A phenylalanine, flanked by small and aliphatic side chains and bordered by charged ones, lay at the center of the site on the target, a DUF3135 domain-containing protein from Hyphomicrobiales.

Target sequence: MTQRSGSDLNDEGLASALRRFPTHAPQIRDLIMRNENFRTICDDLACAEQALLAVDRLQVGIREARRREFKEMVDTLSTEIERLLTQTKVINISGWHDKQQ

Starting minibinder, 86 residues: SEEEEEEEEEEEEEEEIILYIPFLLKLVAFYLRRLRRRAGDEEVDKWEKRLEEVENNPNSGDAREFLEEVLKLYEKIKEAWERARR

This is the structural model for those sequences.
């Protein structure tokens, strides 16, 4: 299955954000293209999720520590994304059209 | 056999760290970003520059030495962040 374009391979952060906030899809697609900070947060979220998926390959004593650290990273980044999506609706000085989404 | 168990655990930790190098680099960047809100930009800029060098040259000839520097950097950043929290 090689129908995907290169943008799908670069958009792992987009996919993770869309999975967690599906009702904000238009806002996420707009922000991730326009805001480098938001894109970085989304990419880091995807990375932390992948680290959690790989954690089961680690020895039991080490696995729990790494799970805790990356879980905190996921929670923090998810909260920041949610805040940015909500603040974009409130902050109309730069956004303005986001309230329709 | 105590030394044998300790040696095996060290090798497994080393292998785990090597497998997690890309994830650890992202974790370091995550804490650097949070620390930038509380610390001076000069130290954060230095650490970000080192992180960028590792990301651009993941196969440079001494990955183990740089991994130890990343681990030292990680511990310093985490310790500073916890102190700034208090």
């Amino acid at each position: 299955m090689t129908q995907r374009s290169g943008s799908d391979l670069n958009d792992e952060g987009l996919a993770s954000a869309l999975r967690r906030f599906p009702t904000h899809a238009p806002q996420i697609r707009d922000l991730i293209m326009r805001n480098e900070n938001f894109r970085t947060i989304c990419d880091d979220l995807a990375c932390a999720e992948q680290a959690l998926l790989a954690v089961d390959r680690l020895q039991v004593g080490i696995r729990e520590a790494r799970r805790r650290e990356f879980k905190e990273m996921v929670d923090t980044l998810s909260t920041e994304i949610e805040r940015l999506l909500t603040q974009t609706k409130v902050i109309n000085i730069s956004g303005w059209h986001d309230k329709q989404q | 056999s105590e030394e044998e168990e300790e040696e095996e655990e060290e090798e497994e930790e080393e292998e785990e760290i090597i497998l997690y190098i890309p994830f650890l680099l992202k974790l370091v960047a995550f804490y650097l970003r949070r620390l930038r809100r509380r610390a001076g930009d000069e130290e954060v800029d230095k650490w970000e520059k080192r992180l960028e060098e590792v990301e651009n040259n993941p196969n440079s000839g001494d990955a183990r030495e740089f991994l130890e520097e990343v681990l030292k950097l990680y511990e310093k950043i985490k310790e500073a962040w916890e102190r700034a929290r208090r």

All structures and binding outcomes here were predicted by modeling the interface, and none was measured.

At the start, the binder's first helix laid Tyr20, Phe23 and Leu27 around that phenylalanine, target Phe70, and set Phe30 against target Met73, Thr76 and Leu77. From its third helix, Tyr74 and Lys78 reached target Glu69. Each trial mutated the best design so far, the current lead, and was compared with it.

Trial 1 put methionine in place of Arg33 and glycine in place of Arg37, and predicted affinity rose. Arg33, on the first helix, had grazed target Thr40 and Asp44, while Arg37, in a loop, had formed a salt bridge with target Glu80. Neither replacement held a steady contact, so the contacts did not explain the gain. Both mutations were kept.

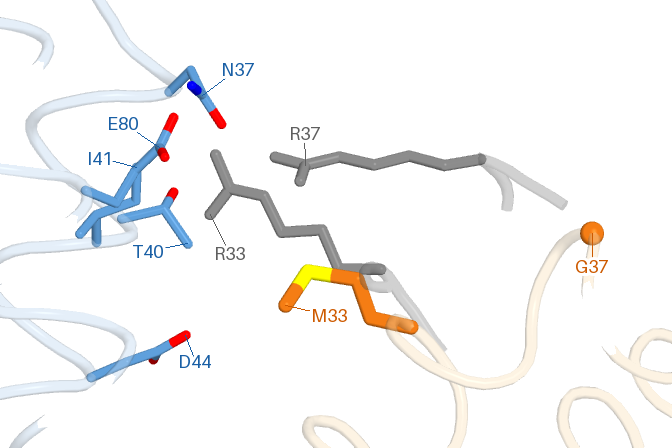
Methionine in place of Arg33 and glycine in place of Arg37, near target Thr40, Asp44 and Glu80, with old side chains gray, new ones orange and target residues blue. Here and below, any dashes link polar atoms that lie close in one sampled model; some don't hold up in repeat predictions, and the text doesn't count them.

Trial 2, with glutamine in place of Arg34 and tyrosine in place of Trp81, was more likely to bind, by the model. On the first helix, position 34 traded a salt bridge with target Glu72 for a light touch on Thr76. On the third, either ring at 81 only brushed Glu72. Binder Tyr20 and Tyr31 also lost contacts, leaving no evident reason for the improvement. Both mutations were carried forward.

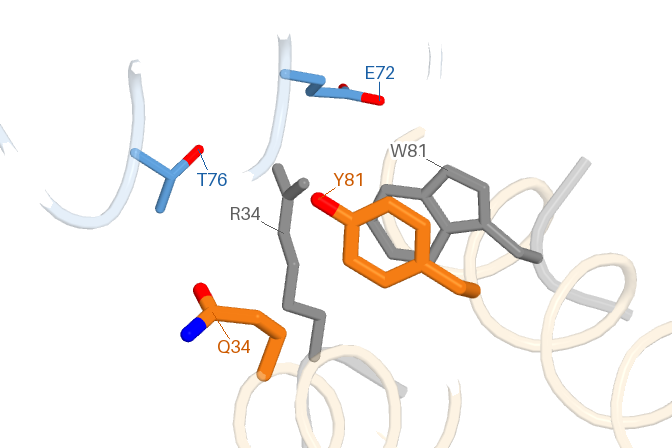
Glutamine in place of Arg34 and tyrosine in place of Trp81, with target Glu72 and Thr76.

Trial 3 introduced glutamine in place of Tyr20 and lysine in place of Gln34, and predicted affinity was far lower. Tyr20 had hydrogen-bonded to the backbone of target Ala51 and rested against Ala51, Ala54, Leu58 and Phe70. Glutamine retained only Leu58, and the binder shifted. Lys34 paired with target Glu72, but that apparently could not make up for the ring. The current lead stood.

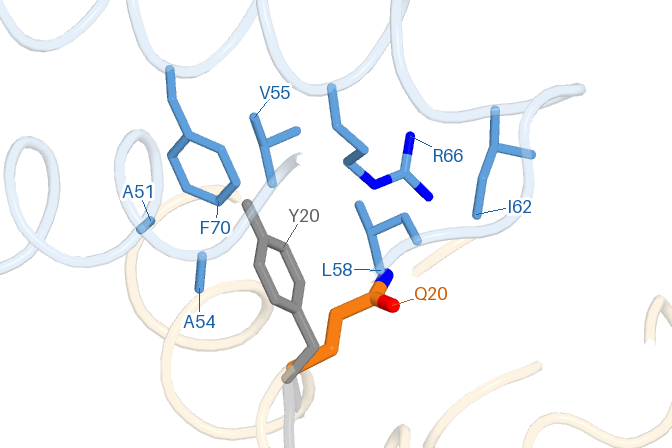
Glutamine in place of Tyr20, with target Ala51, Ala54, Leu58 and Phe70.

In trial 4, histidine in place of Tyr74 raised predicted affinity. The tyrosine had leaned on target Arg66 and hydrogen-bonded to both Arg66 and Glu69, whereas histidine kept just the bond to Glu69. Binder Tyr20 now touched Arg66, so the smaller ring may have let that arginine settle differently. His74 joined the current lead.

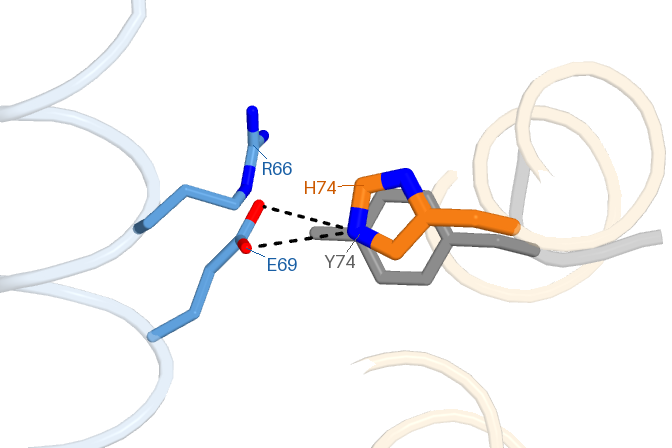
Histidine in place of Tyr74, with target Arg66 and Glu69.

With arginine in place of Met33 and glycine in place of Ser60, trial 5 was more likely to bind, by the model. The restored arginine formed a salt bridge with target Asp44, where methionine had made no lasting contact. Loop position 60 stayed off the interface. The charge pair was a plausible cause, though an effect of glycine on the loop could not be excluded. Both were retained.

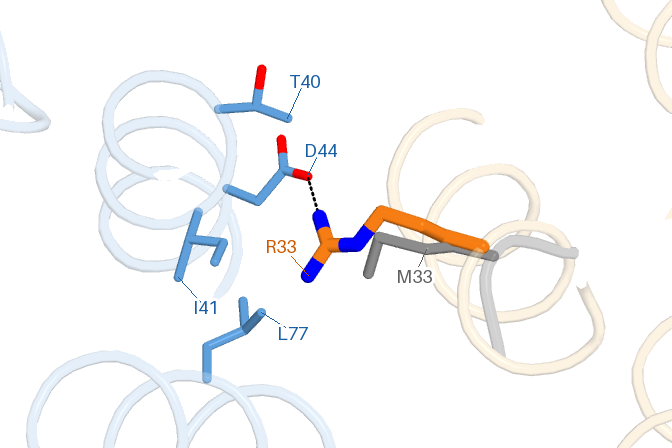
Arginine in place of Met33, with target Thr40, Ile41, Asp44 and Leu77.

Trial 6 put isoleucine in place of Lys26 and glutamate in place of Leu71, and predicted affinity fell. On the first helix, position 26 still touched target Cys47 but lost its salt bridge to Asp44. On the third, Glu71 gained one with target Arg66, while binder Tyr20 lost its backbone hydrogen bond and bonded to Arg66 instead. The new pairing may have disturbed a better arrangement. Neither mutation was kept.

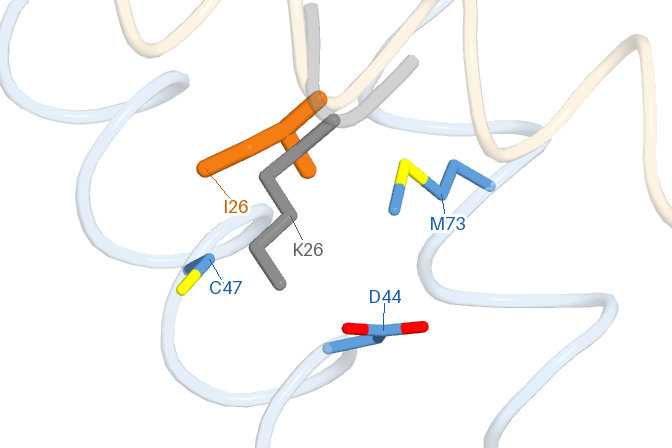
Isoleucine in place of Lys26, with target Asp44, Cys47 and Met73.

Valine in place of Ile17 and valine in place of Arg33, in trial 7, left predicted affinity about the same. Ile17, on the first helix, had rested on target Ile62, and the shorter valine only skimmed Leu58 and Ile62. Val33 gave up the salt bridge to target Asp44, which suggested that this bridge was dispensable. The current lead was unchanged.

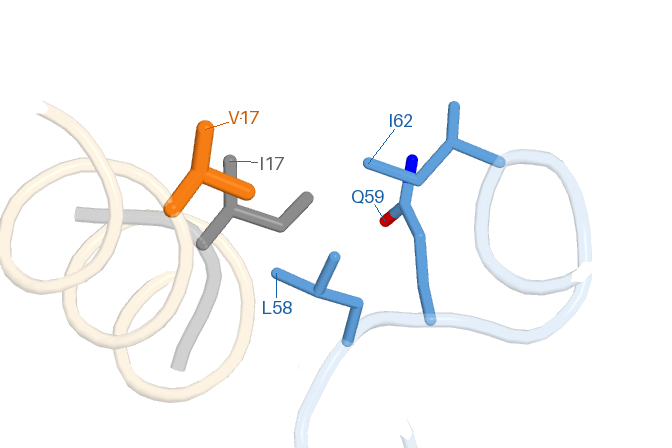
Valine in place of Ile17, with target Leu58, Gln59 and Ile62.

Trial 8 combined histidine in place of Leu27 with phenylalanine in place of Tyr31, and the model found binding far less likely. Leu27 had lain against target Glu69 and Phe70, while Tyr31, a turn along the helix, had scarcely reached Glu69. The variant could not be placed reliably on the target and was dropped. A polar ring beside Phe70 was the likelier cause, although neither mutation was tested alone.

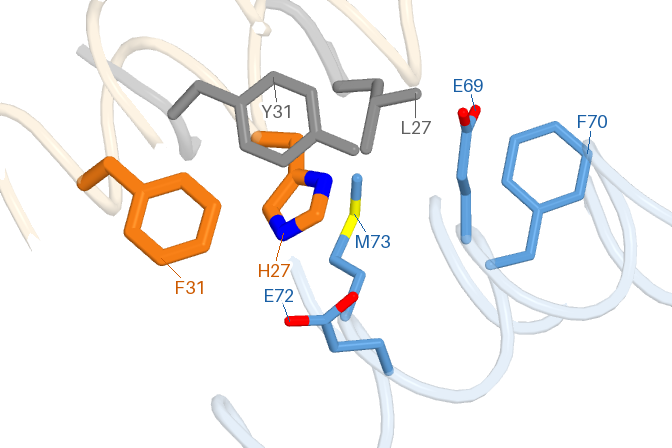
Histidine in place of Leu27 and phenylalanine in place of Tyr31, with target Glu69, Phe70, Glu72 and Met73.

In trial 9, threonine in place of Phe30 sharply lowered predicted affinity. The phenylalanine had covered target Met73, Thr76 and Leu77, and without it the model gave no trustworthy arrangement of the complex. Threonine, short, polar and less suited to a helix, probably could not cover this largely nonpolar patch. Phe30 stayed.

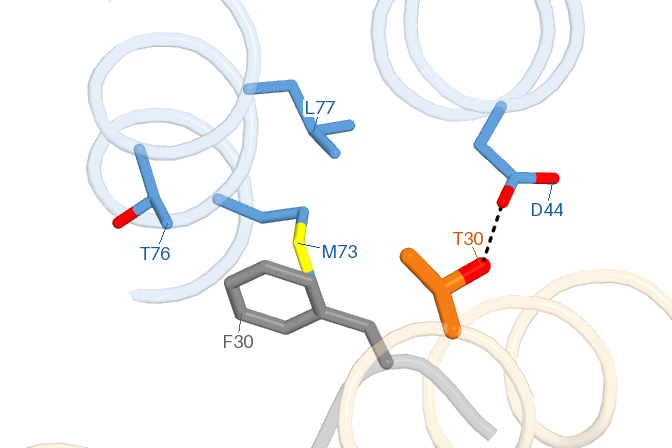
Threonine in place of Phe30, with target Met73, Thr76 and Leu77.

Trial 10 carried alanine in place of Glu16 and glutamine in place of Tyr20, and predicted affinity was lower. Position 16, on the first helix, exchanged a salt bridge with target Arg57 for contact with Leu58. Gln20 touched target Leu58 and Ile62 but lacked the tyrosine's backbone hydrogen bond and its reach to Phe70. Either loss could have contributed, and the pair was discarded.

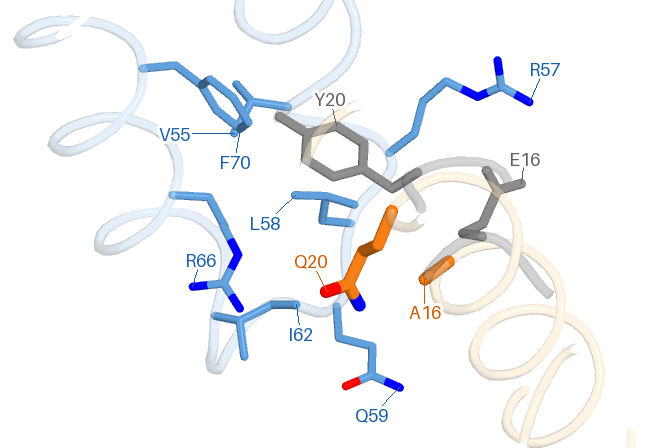
Glutamine in place of Tyr20 and alanine in place of Glu16, with target Arg57, Leu58, Ile62 and Phe70.

Threonine in place of Tyr81 and aspartate in place of Arg85 made trial 11 much less likely to bind, by the model. In the current lead, both third-helix residues held target Glu72, Tyr81 by packing and a hydrogen bond, Arg85 by a salt bridge. Neither replacement engaged the target, and aspartate may also have been repelled by the glutamate. Despite a new hydrogen bond from binder Tyr31 to Glu72, the variant was rejected.

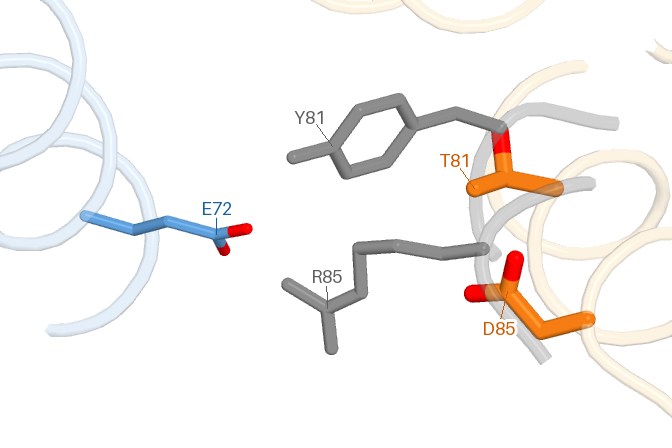
Threonine in place of Tyr81 and aspartate in place of Arg85, with target Glu72.

Trial 12 set phenylalanine in place of Leu24 and leucine in place of Phe30, and predicted affinity dropped steeply. On the first helix, Phe24 pressed on target Arg66, which Leu24 had only grazed. Leu30 kept target Met73 but left Thr76 and Leu77 for Asp44 and Phe70 as the binder moved. Nonpolar character alone may not have sufficed at 30, or the added bulk at 24 may have displaced the helix. Neither mutation went forward.

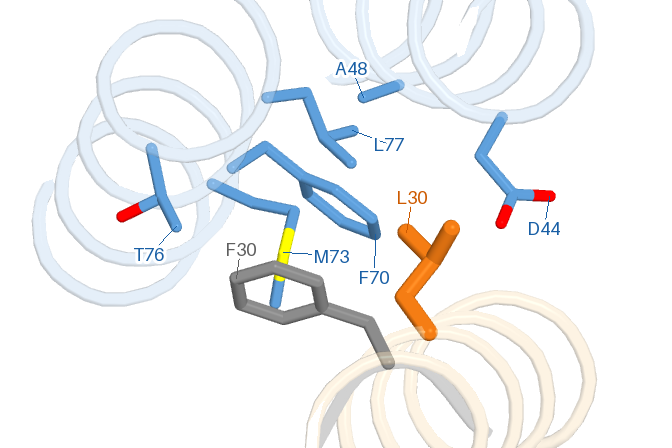
Leucine in place of Phe30, with target Asp44, Phe70, Met73, Thr76 and Leu77.

In trial 13, aspartate in place of Tyr20 and isoleucine in place of Val44 gave a lower predicted affinity. Binder position 44, on the second helix, had no stable contact before or after. Asp20 touched target Ile62 and formed a salt bridge with Arg66 in an altered pose. A charge pair seemed a poor substitute for the ring's broad nonpolar contact, and the current lead remained.

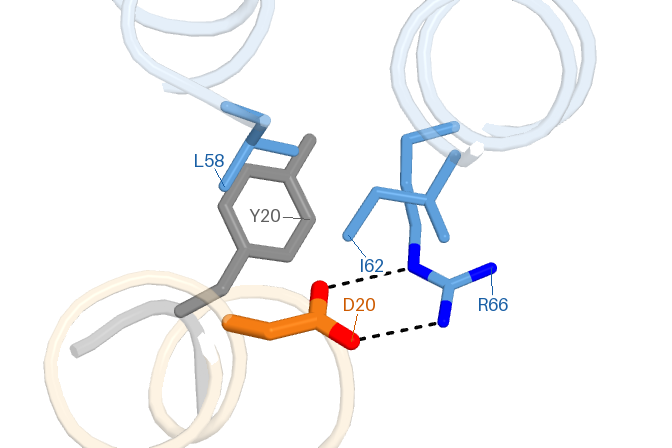
Aspartate in place of Tyr20, with target Leu58, Ile62 and Arg66, and the old binder laid onto the new pose.

Trial 14 put serine in place of Glu2 and methionine in place of the binder's own Glu69, with essentially no change in predicted affinity. These positions, on the first and third helices, made no persistent contact with the target in either form, which probably accounted for the result. The mutations were not adopted.

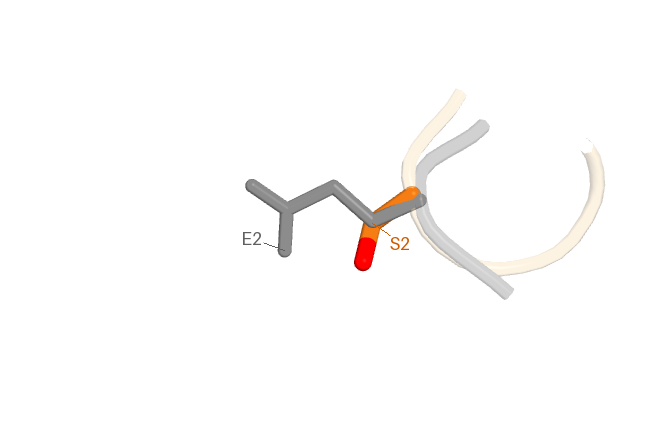
Serine in place of Glu2, with no target residue close enough to be drawn.

With glutamine in place of Glu16 and isoleucine in place of Lys26, trial 15 was about as likely to bind as the current lead, by the model. Salt bridges to target Arg57 and Asp44 disappeared, as did binder Tyr20's backbone hydrogen bond. Perhaps in compensation, Gln16 bonded to the backbone of target Gln59, and Ile26 spread over target Cys47, Phe70 and Met73. The pair was not kept, but it suggested that isoleucine alone did not explain trial 6.

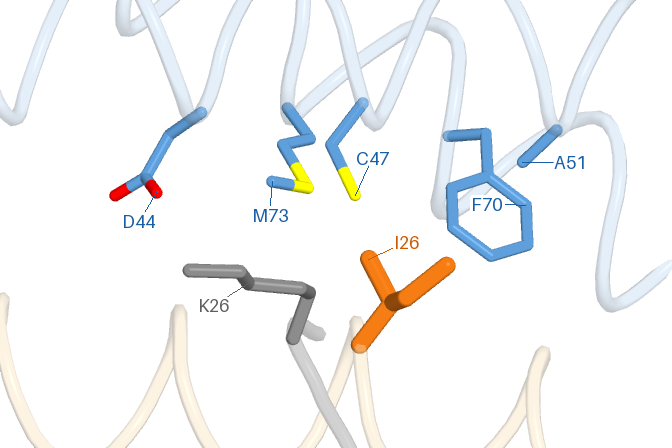
Isoleucine in place of Lys26, with target Asp44, Cys47, Phe70 and Met73.

Trial 16 returned tyrosine in place of His74, and predicted affinity hardly moved. Tyrosine contacted and hydrogen-bonded to both target Arg66 and Glu69, where histidine had bonded only to Glu69. His74 stayed, although its advantage in trial 4 apparently depended on the surrounding design.

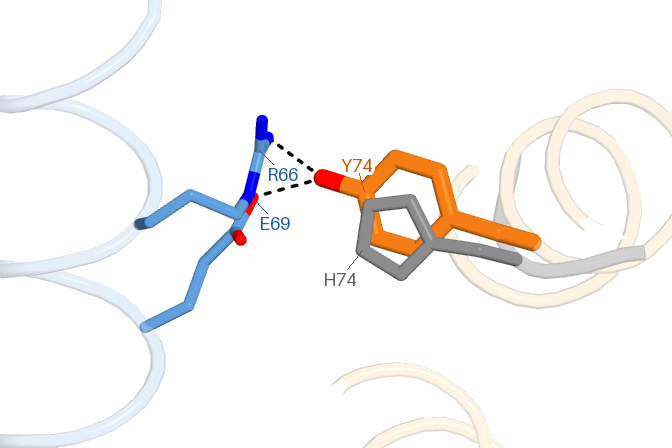
Tyrosine in place of His74, with target Arg66 and Glu69.

Trial 17 paired glutamine in place of Tyr20 with phenylalanine in place of Tyr81, and binding became far less likely, by the model. Gln20 reached only target Ile62. Phe81, lacking the hydroxyl, lost both the hydrogen bond and the packing with target Glu72. Weakening separate parts of the interface together may have explained the size of the drop. Both tyrosines were retained.

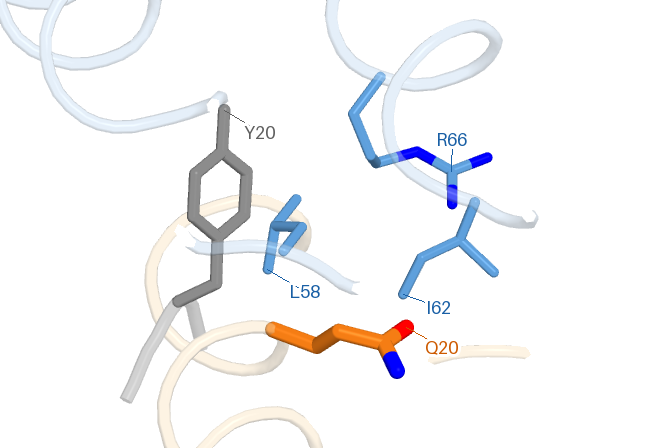
Glutamine in place of Tyr20, with target Leu58, Ile62 and Arg66, and the old binder laid onto the new pose.

Trial 18 tested glutamine in place of Tyr20 by itself, and predicted affinity was lower. The binder shifted, and position 20 left target Ala51, Ala54, Val55, Leu58, Arg66 and Phe70 for Ile62 alone. This isolated the value of the tyrosine, which was kept. It also hinted that the accompanying mutations had added to the larger losses in trials 3 and 17, though trial 3 began from an earlier lead.

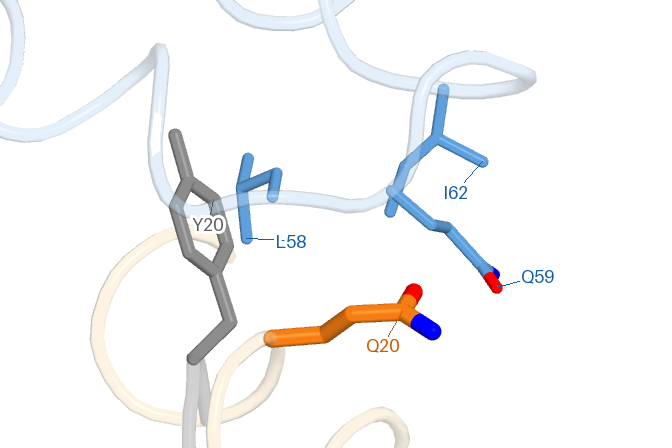
Glutamine in place of Tyr20, with target Leu58, Gln59 and Ile62, and the old binder laid onto the new pose.

The best design overall came from trial 5. It differed from the start by Gln34, Gly37, Gly60, His74 and Tyr81, and it had a confidently modeled interface and a far higher predicted affinity.

Final sequence: SEEEEEEEEEEEEEEEIILYIPFLLKLVAFYLRQLRGRAGDEEVDKWEKRLEEVENNPNGGDAREFLEEVLKLHEKIKEAYERARR

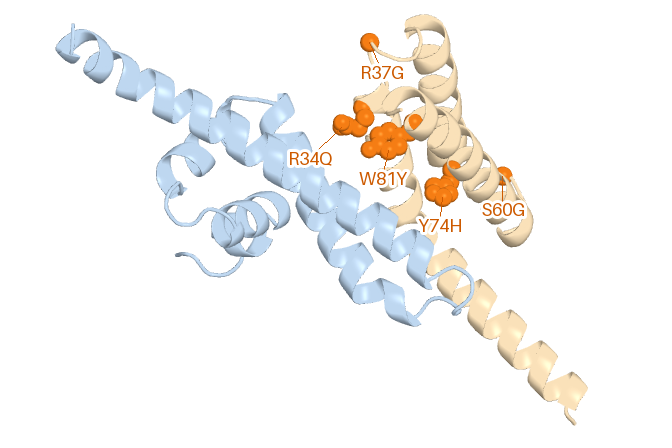
The whole final complex, target pale blue and binder pale orange, with side chains that differ from the start as orange spheres.

The predictions favored a binder with a largely nonpolar stripe along its first helix. That meant tyrosine at 20, spanning target Ala51, Leu58 and Phe70, leucine at 27 beside Phe70, and phenylalanine at 30 over target Met73, Thr76 and Leu77. Single mutations supported Tyr20 and Phe30, while the case for Leu27 rested on a paired mutation. Binder Phe23 completed the stripe but was never varied.

Alongside it, the predictions favored hydrogen-bond donors and positive charges on the third helix: histidine or tyrosine at 74 and the untested Lys78 facing target Glu69, with Tyr81 and Arg85 facing target Glu72. The salt bridges from binder positions 16, 26 and 33 appeared replaceable. The changes to avoid, by the model, were smaller or more polar side chains in the stripe, removing the partners of target Glu72, and gaining a salt bridge at the expense of aromatic packing.